Substitutions in an antibody against a DUF995 protein

The starting design is an antibody Fv that sets its second heavy-chain loop against an aromatic strand surface of the target, a DUF995 domain-containing protein from Paracoccaceae. Both antibody chains meet a neighboring proline-rich loop. All structures and outcomes here are computed predictions, not measurements.

Target: MRYFCAVLAMMAGPAFSDEWAALDGLEVAAALTDRTVDYEGAWQRFNASGTTLYNAGVDSWGTWAVRGSKYCSQWPPNSAWACFDVDLKVDGSAVRFRGQGADVTVGVYRSTQ

Starting design: VH: EVKLEESGGGLVQPGGSMKLSCVASGFFGGFINMNWVRQSPEKGLEWVAEISDMPPGRVTYYAESVKGRFTISSDKSKRSVYLQMNNLRAEDTGIYFCSLIVNYYGYWGQGTLVTVSS VL: QAVVTQESALTTSPGETVTLTCRSSTGAISEENYINWVQEKPDHLFTGLIGGGNKRNPGVPARFSGSLIGDKAALTITGAQTDDEAIYFCALYLGVHIVFGGGTKLTVL

Backbone model:
């Protein structure tokens, strides 16, 4: 459901405070472009140029793109592209990437201050 | 210094199962691509499986010869990678090495021997 | 299935420059194949030499260098030493797969 809040807004409850909304391709681009997210022990920046910087103590550069409704990236020396479904937390604080099987990673938006 | 130590090899009958382990120690950061590679007199070095960091997640890849029979997995908290090998065949016999790629640099363990024989 | 081909054996002398090559059946080797070079010494002792085509592993002597020459990848040993006698493998990414060459046995006499 793209917008579940219209039906549930009449209840005015907290039922959706911990929920995730699946993103389409334009929404994925908007959620990630020029943003930085924090992971456990790492962080990642998604540049509008199509480059992406991942840091887990050491900088690693890759290339990212939106393909269909997915976030995709390529990280040398592996020439393959890996793609992930992306959800946005309803409160806007975080994104969630869903990969193969149970591979789920939450990135919390970094404070700009 | 990065060090890798494989274990779990031994003698097994065709159709059997075995699980290999590799423990990594030492300082390494950045991307971690962990591989199983085997060596046999008949085929030389043959890549078997990879579990790669593909931020923000991880991805697995398999050689066609082992797909569906072997499963690579990892335990980040134990700095370990595993190879579950099922339905083993005589041609799976070899020395199995754990290999780690960190920032393009390849590191190798000492190997563990797997013998598949009746 | 892709095949990666190396010279089966080469002989050199101490102080000489020797070049080992690596060729792919799928076409010209490029930077996107991220060539690795690995040395095997007796009792299956493997040491990574070159990664990412031309990046020398920490601690590897400067006499080892990796490059692309024409359609092939090359490992050059400038000023070979007797201790360089070993088997040398190249490995390259071909899509999602890693393919090893058959290895070159280098003799230093």
């Amino acid at each position: 459901m793209r917008y579940f809040c219209a039906v549930l807004a009449m209840m005015a409850g907290p039922a959706f405070s911990d929920e995730w909304a699946a993103l389409d391709g334009l929404e994925v681009a908007a959620a990630l472009t020029d943003r930085t997210v924090d992971y456990e022990g790492a962080w990642q920046r998604f540049n509008a140029s199509g480059t992406t910087l991942y840091n887990a103590g050491v900088d690693s550069w890759g290339t990212w793109a939106v393909r269909g409704s997915k976030y995709c990236s390529q990280w040398p020396p592996n020439s393959a592209w890996a793609c992930f479904d992306v959800d946005l937390k309803v409160d806007g604080s975080a994104v969630r990437f869903r990969g193969q099987g149970a591979d789920v990673t939450v990135g919390v938006y970094r404070s700009t201050q | 210094e990065v060090k890798l130590e494989e274990s779990g090899g031994g003698l097994v009958q065709p159709g059997g199962s075995m699980k290999l382990s590799c423990v990594a120690s030492g300082f390494f950061g950045g991307f971690i691509n962990m591989n199983w590679v085997r060596q046999s007199p008949e085929k030389g070095l043959e890549w078997v499986a990879e579990i790669s960091d593909m931020p923000p997640g991880r991805v697995t890849y398999y050689a066609e010869s082992v797909k569906g029979r072997f499963t690579i997995s990892s335990d980040k908290s134990k700095r370990s990678v595993y190879l579950q090998m099922n339905n083993l065949r005589a041609e799976d016999t070899g020395i199995y090495f754990c290999s780690l790629i960190v920032n393009y640099y390849g590191y190798w363990g000492q190997g563990t021997l797997v013998t598949v024989s009746s | 299935q892709a095949v990666v081909t190396q010279e089966s054996a080469l002989t050199t002398s101490p102080g000489e420059t020797v070049t080992l090559t690596c060729r792919s059946s799928t076409g010209a080797i490029s930077e996107e194949n991220y060539i690795n070079w690995v040395q095997e010494k007796p009792d299956h002792l493997f040491t990574g030499l070159i990664g990412g085509g031309n990046k020398r592993n920490p601690g590897v002597p400067a006499r080892f260098s990796g490059s692309l020459i024409g359609d092939k990848a090359a490992l050059t040993i400038t000023g070979a030493q007797t201790d360089d006698e070993a088997i040398y493998f190249c490995a390259l990414y071909l899509g999602v797969h890693i393919v090893f060459g058959g290895g070159t046995k280098l003799t230093v006499l």

Numbering is sequential along each chain. Binder positions are marked heavy-chain or light-chain, and residues with no chain named are the target's. Each candidate is compared with the parent sequence, the best design so far.

Would heavy-chain G to D at position 29 and P to K at position 56 bind better or worse? The glycine grazes A56 and V58; the proline rests on Y39, Y71, F84, F97 and T105. Worse, the prediction says, with no reliable pose. Burying a charge among aromatic rings may be costly, though either substitution could be responsible.

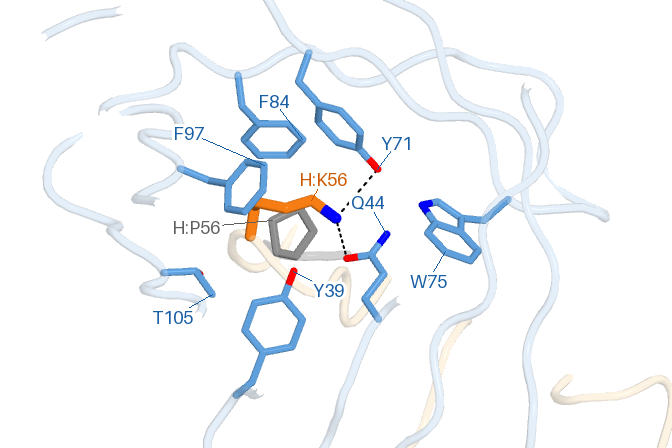
Heavy-chain P to K at position 56 near target Y39, Y71, F84 and F97, with the old side chain gray, the new orange and the target blue. Here and below, any dashes link polar atoms that lie close in one sampled model; the text goes by what most predictions agree on, which may be fewer bonds.

Are heavy-chain M to L at position 54, P to M at position 56 and Y to F at position 104 worth keeping? The originals touch W75, N78 and A82; the aromatic patch; and P76 and P77, respectively. Not especially; predicted binding barely changes. Leucine keeps W75, methionine Y71, F84 and F97, and phenylalanine P76. New contacts elsewhere may offset those lost.

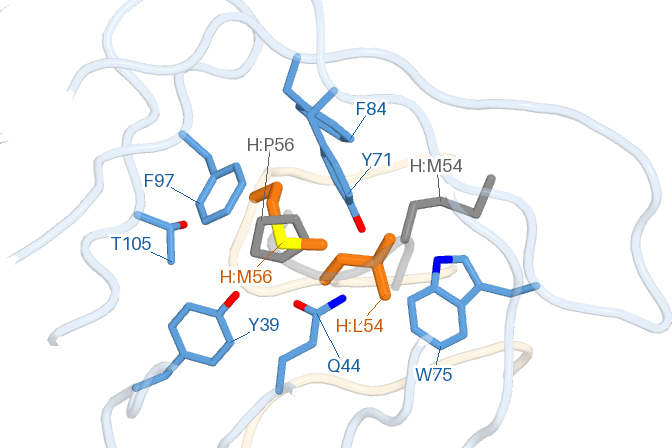
Heavy-chain P to M at position 56 and M to L at position 54, near target W75, F84 and F97.

Do heavy-chain G to K at position 57 and light-chain Y to F at position 34 hurt? The glycine skims F84, D103 and T105; the tyrosine lies against P76 and P77. Yes, predicted binding suffers badly. No dependable pose emerges, so contacts cannot explain the loss.

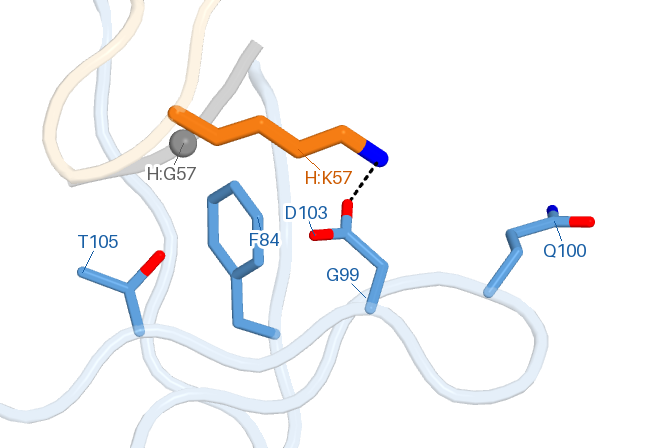
Heavy-chain G to K at position 57 near target F84, D103 and T105.

True or false: heavy-chain F to V at position 31 and N to T at position 33, with light-chain Y to W at position 34, weaken binding? The phenylalanine touches Y54, S60 and W75, the asparagine grazes P77, and the tyrosine covers P76 and P77. False; predicted binding is far better, and this becomes the parent sequence. Valine keeps S60 and W75 and adds a backbone hydrogen bond to S60, while threonine makes no lasting contact. Tryptophan's broader ring may suit the two prolines, but the credit cannot be divided.

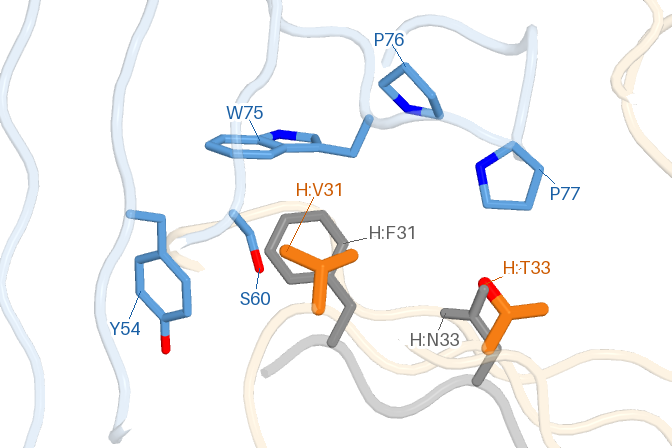
Heavy-chain F to V at position 31 and N to T at position 33, near target S60, W75 and P77.

Would heavy-chain M to L at position 54 and P to I at position 55 bind better or worse? The methionine reaches W75, N78, A80 and A82; the proline touches Y54 and W75, its backbone bonding to S73. Far worse, as modelled. Leucine retains only W75, and isoleucine sits against Y39 and Y54. Since leucine appeared in a neutral candidate, the likelier cause is losing a proline that shapes the loop.

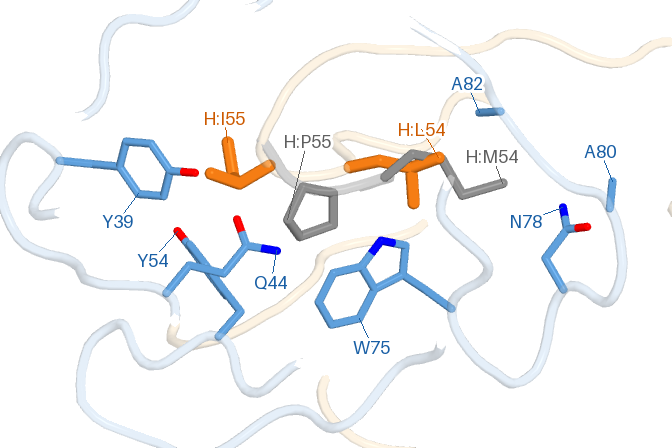
Heavy-chain P to I at position 55 and M to L at position 54, near target Y39, Y54 and W75.

Are heavy-chain F to T at position 28 and P to H at position 56, with light-chain W to Y at position 34, worth adopting? The phenylalanine has no stable contact, the proline occupies the aromatic patch, and the tryptophan covers P76 and P77. No, predicted binding declines sharply, although histidine hydrogen-bonds to Y39 and Q44 and tyrosine keeps both prolines. Threonine just brushes V58. Burying a polar ring may cost more than its bonds repay.

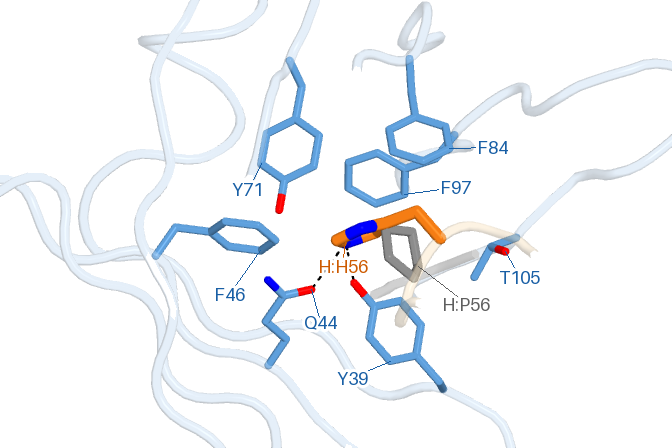
Heavy-chain P to H at position 56 near target Y39, Q44 and F84.

Is there harm in heavy-chain G to S at position 29, P to H at position 56 and Y to D at position 104? The originals graze A56 and V58, occupy the aromatic patch and touch P76, respectively. Yes, computed binding falls steeply, and the pose is uncertain. Histidine again accompanies a loss, though aspartate is also an unlikely partner for nonpolar P76.

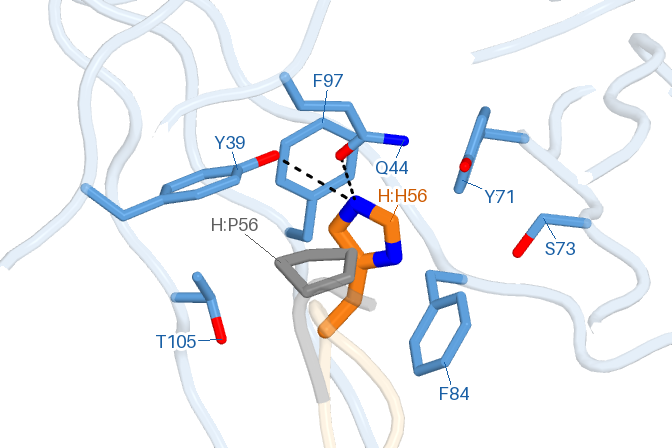
Heavy-chain P to H at position 56 near target Y71, F84 and F97.

True or false: heavy-chain E to D at position 50 and I to R at position 101 weaken binding? The glutamate hydrogen-bonds to N78, and the isoleucine touches P77. False; predicted binding is about as good. The shorter aspartate loses N78, while arginine keeps P77, probably through its hydrocarbon stem. Gains elsewhere may compensate.

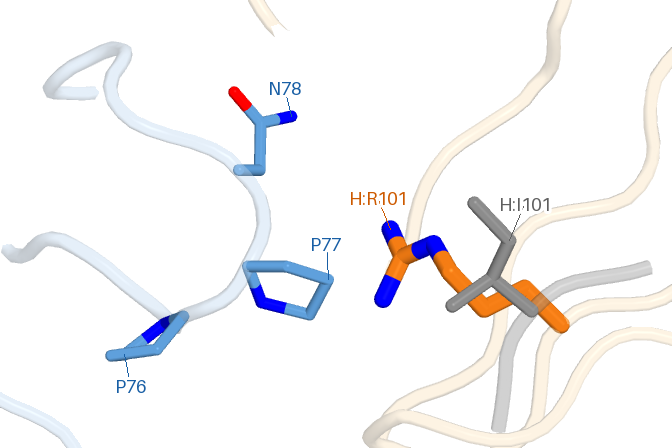
Heavy-chain I to R at position 101 near target P77.

Would heavy-chain S to L at position 52, P to Y at position 56 and G to D at position 57 bind better or worse? The serine hydrogen-bonds to N78, the proline occupies the aromatic patch, and the glycine skims F84 and D103. Far worse, by prediction. Tyrosine settles into the patch and bonds to Y71, but leucine loses N78 and aspartate brings a charge against F84. Either drawback could outweigh the packing.

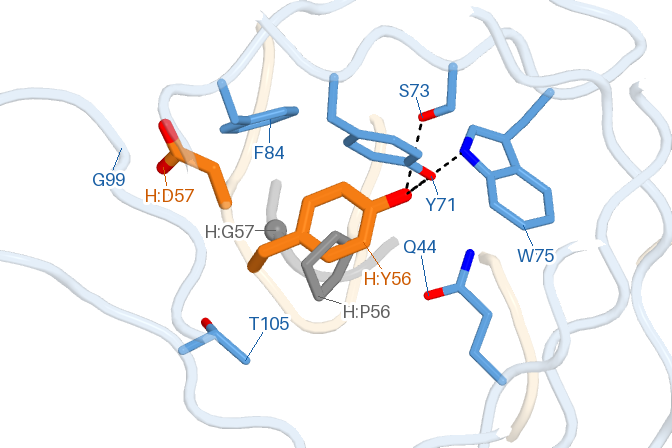
Heavy-chain P to Y at position 56 and G to D at position 57, near target Y71 and F84.

Are heavy-chain S to Q at position 52 and M to I at position 54 worth keeping? The serine bonds to N78; the methionine spans W75, N78, A80 and A82. Yes, predicted binding improves, and both enter the parent sequence. Glutamine hydrogen-bonds to the W75 backbone, and isoleucine touches only W75. Glutamine's longer polar reach may help, though neither is tested alone.

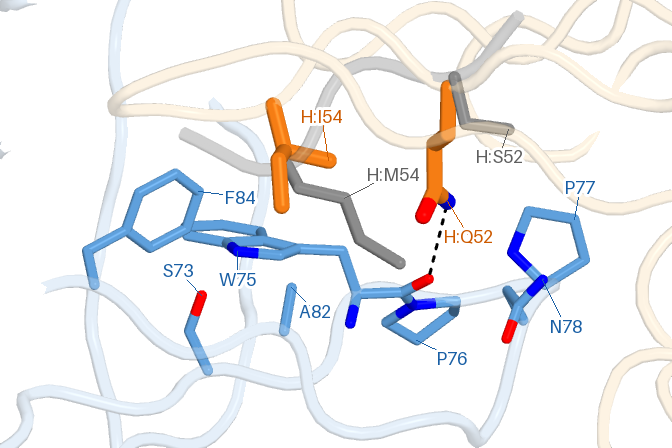
Heavy-chain M to I at position 54 and S to Q at position 52, near target W75 and N78.

Do heavy-chain P to F at position 56 and N to Q at position 103 hurt? The proline now touches F84, F97 and T105; the asparagine grazes V58, D59 and S60. No, they are predicted to help, and both carry forward. Phenylalanine adds Y39 and Y71, plausibly filling the patch without burying a polar group. Glutamine meets V58 and bonds to the D59 backbone, so it may share the credit.

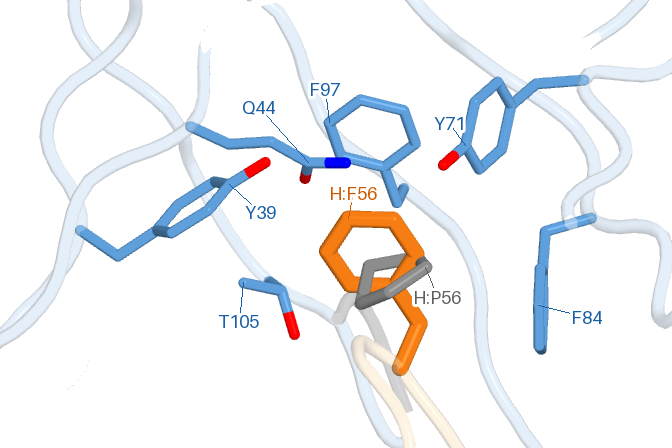
Heavy-chain P to F at position 56 near target Y39, Y71, F84 and F97.

True or false: light-chain V to T at position 96, where valine rests on A80, weakens binding? False; the modelled binding is much the same. Threonine only brushes N78 and A80, suggesting this contact contributes little.

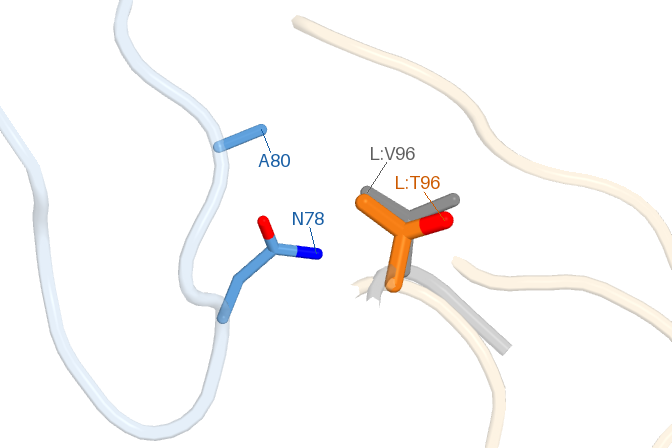
Light-chain V to T at position 96 near target N78 and A80.

Would heavy-chain G to A at position 29 and light-chain E to S at position 32 bind better or worse? The glycine grazes A56 and V58; the glutamate has no lasting contact. Neither; the prediction is about level. The new residues stay just as peripheral, which probably explains it.

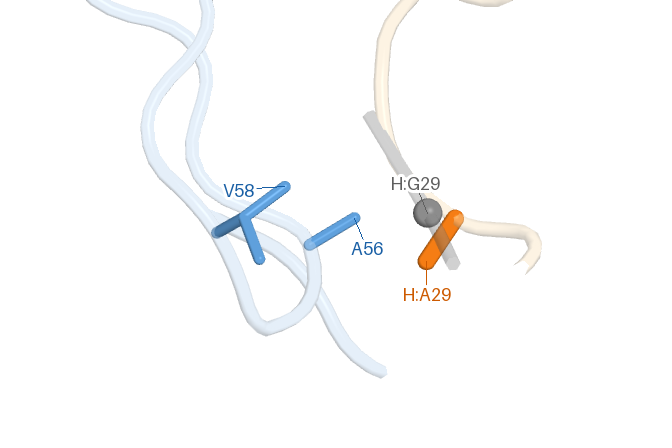
Heavy-chain G to A at position 29 near target A56 and V58.

Are heavy-chain G to F at position 57 and light-chain Y to H at position 93 worth adopting? The glycine skims F84; the tyrosine lies on P77 and N78. No, predicted binding declines. Phenylalanine gains F84 and Q100, but histidine loses N78, and the backbone bond from heavy-chain R58 to Q100 disappears. Crowding or the smaller light-chain ring could be responsible.

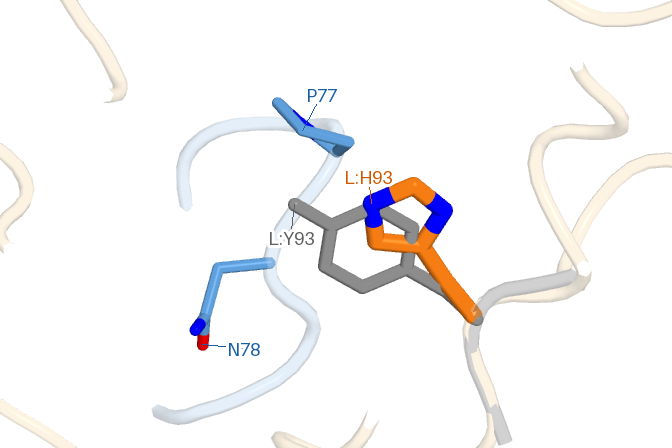
Light-chain Y to H at position 93 near target P77 and N78.

Does heavy-chain G to A at position 29, beside A56 and V58, hurt on its own? No, it is essentially neutral in the prediction. The added methyl group still only grazes them.

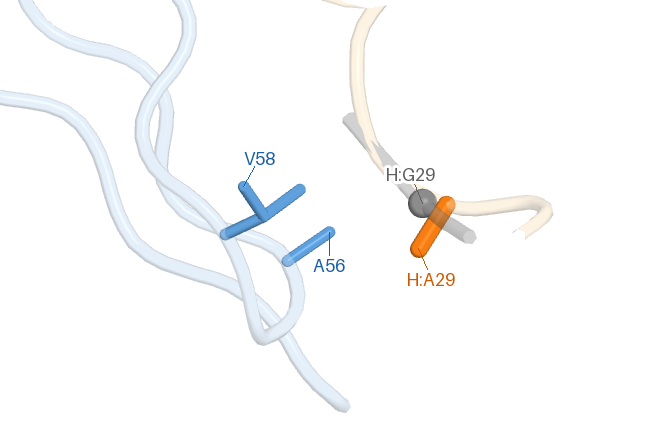
Heavy-chain G to A at position 29 beside target A56 and V58.

True or false: heavy-chain G to Y at position 29 and F to V at position 56 weaken binding? The glycine skims A56 and V58; the phenylalanine fills the aromatic patch. True, predicted binding is weaker. Tyrosine gains A56, but valine loses Y39 despite a backbone bond to T105, and probably underfills the patch.

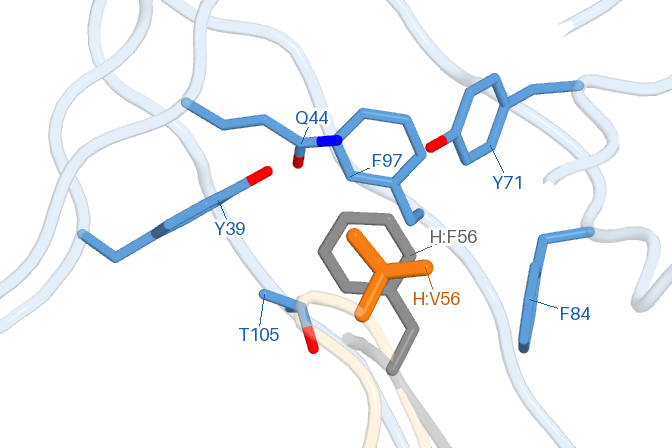
Heavy-chain F to V at position 56 near target Y39, F84 and T105.

Would heavy-chain G to A at position 57, where glycine skims F84, bind better or worse? Better, as computed, and it is kept. Alanine nestles against F84 and Q100, and heavy-chain Q52 gains a hydrogen bond to N78. A methyl group seems to fit where larger or charged residues accompanied losses, and may also steady the loop.

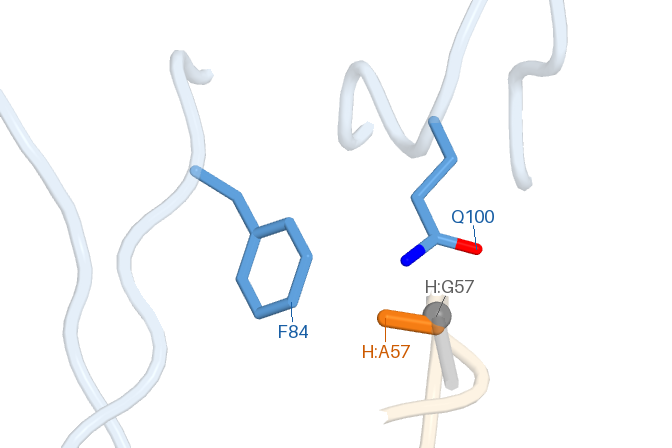
Heavy-chain G to A at position 57 near target F84 and Q100.

That candidate is the best overall, with a confidently modelled interface and predicted binding far better than the start.

Final design: VH: EVKLEESGGGLVQPGGSMKLSCVASGFFGGVITMNWVRQSPEKGLEWVAEIQDIPFARVTYYAESVKGRFTISSDKSKRSVYLQMNNLRAEDTGIYFCSLIVQYYGYWGQGTLVTVSS VL: QAVVTQESALTTSPGETVTLTCRSSTGAISEENWINWVQEKPDHLFTGLIGGGNKRNPGVPARFSGSLIGDKAALTITGAQTDDEAIYFCALYLGVHIVFGGGTKLTVL

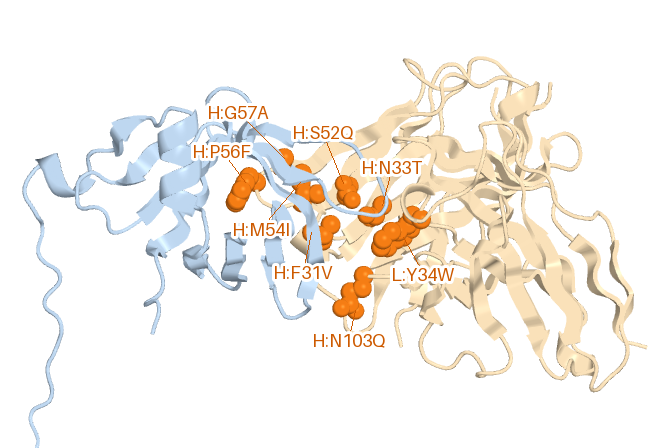
The final complex, with the target pale blue, the binder pale orange and side chains that differ from the start as orange spheres.

What does this target want from a binder? The predictions favor phenylalanine at heavy-chain position 56 against Y39, Y71, F84, F97 and T105, flanked by proline at 55 and alanine at 57. They favor nonpolar heavy-chain V31 and I54 on W75, and light-chain W34 and Y93 over the loop around P77. Heavy-chain Q52 and Q103 supply polar reach to the target's backbone. Only the alanine's benefit is isolated; the other preferences are inferred from combined substitutions.

The predictions argue against charged or polar side chains at heavy-chain position 56, bulk or charge at 57, and replacing the proline at 55. Alanine at heavy-chain position 29 and threonine at light-chain position 96 make little predicted difference.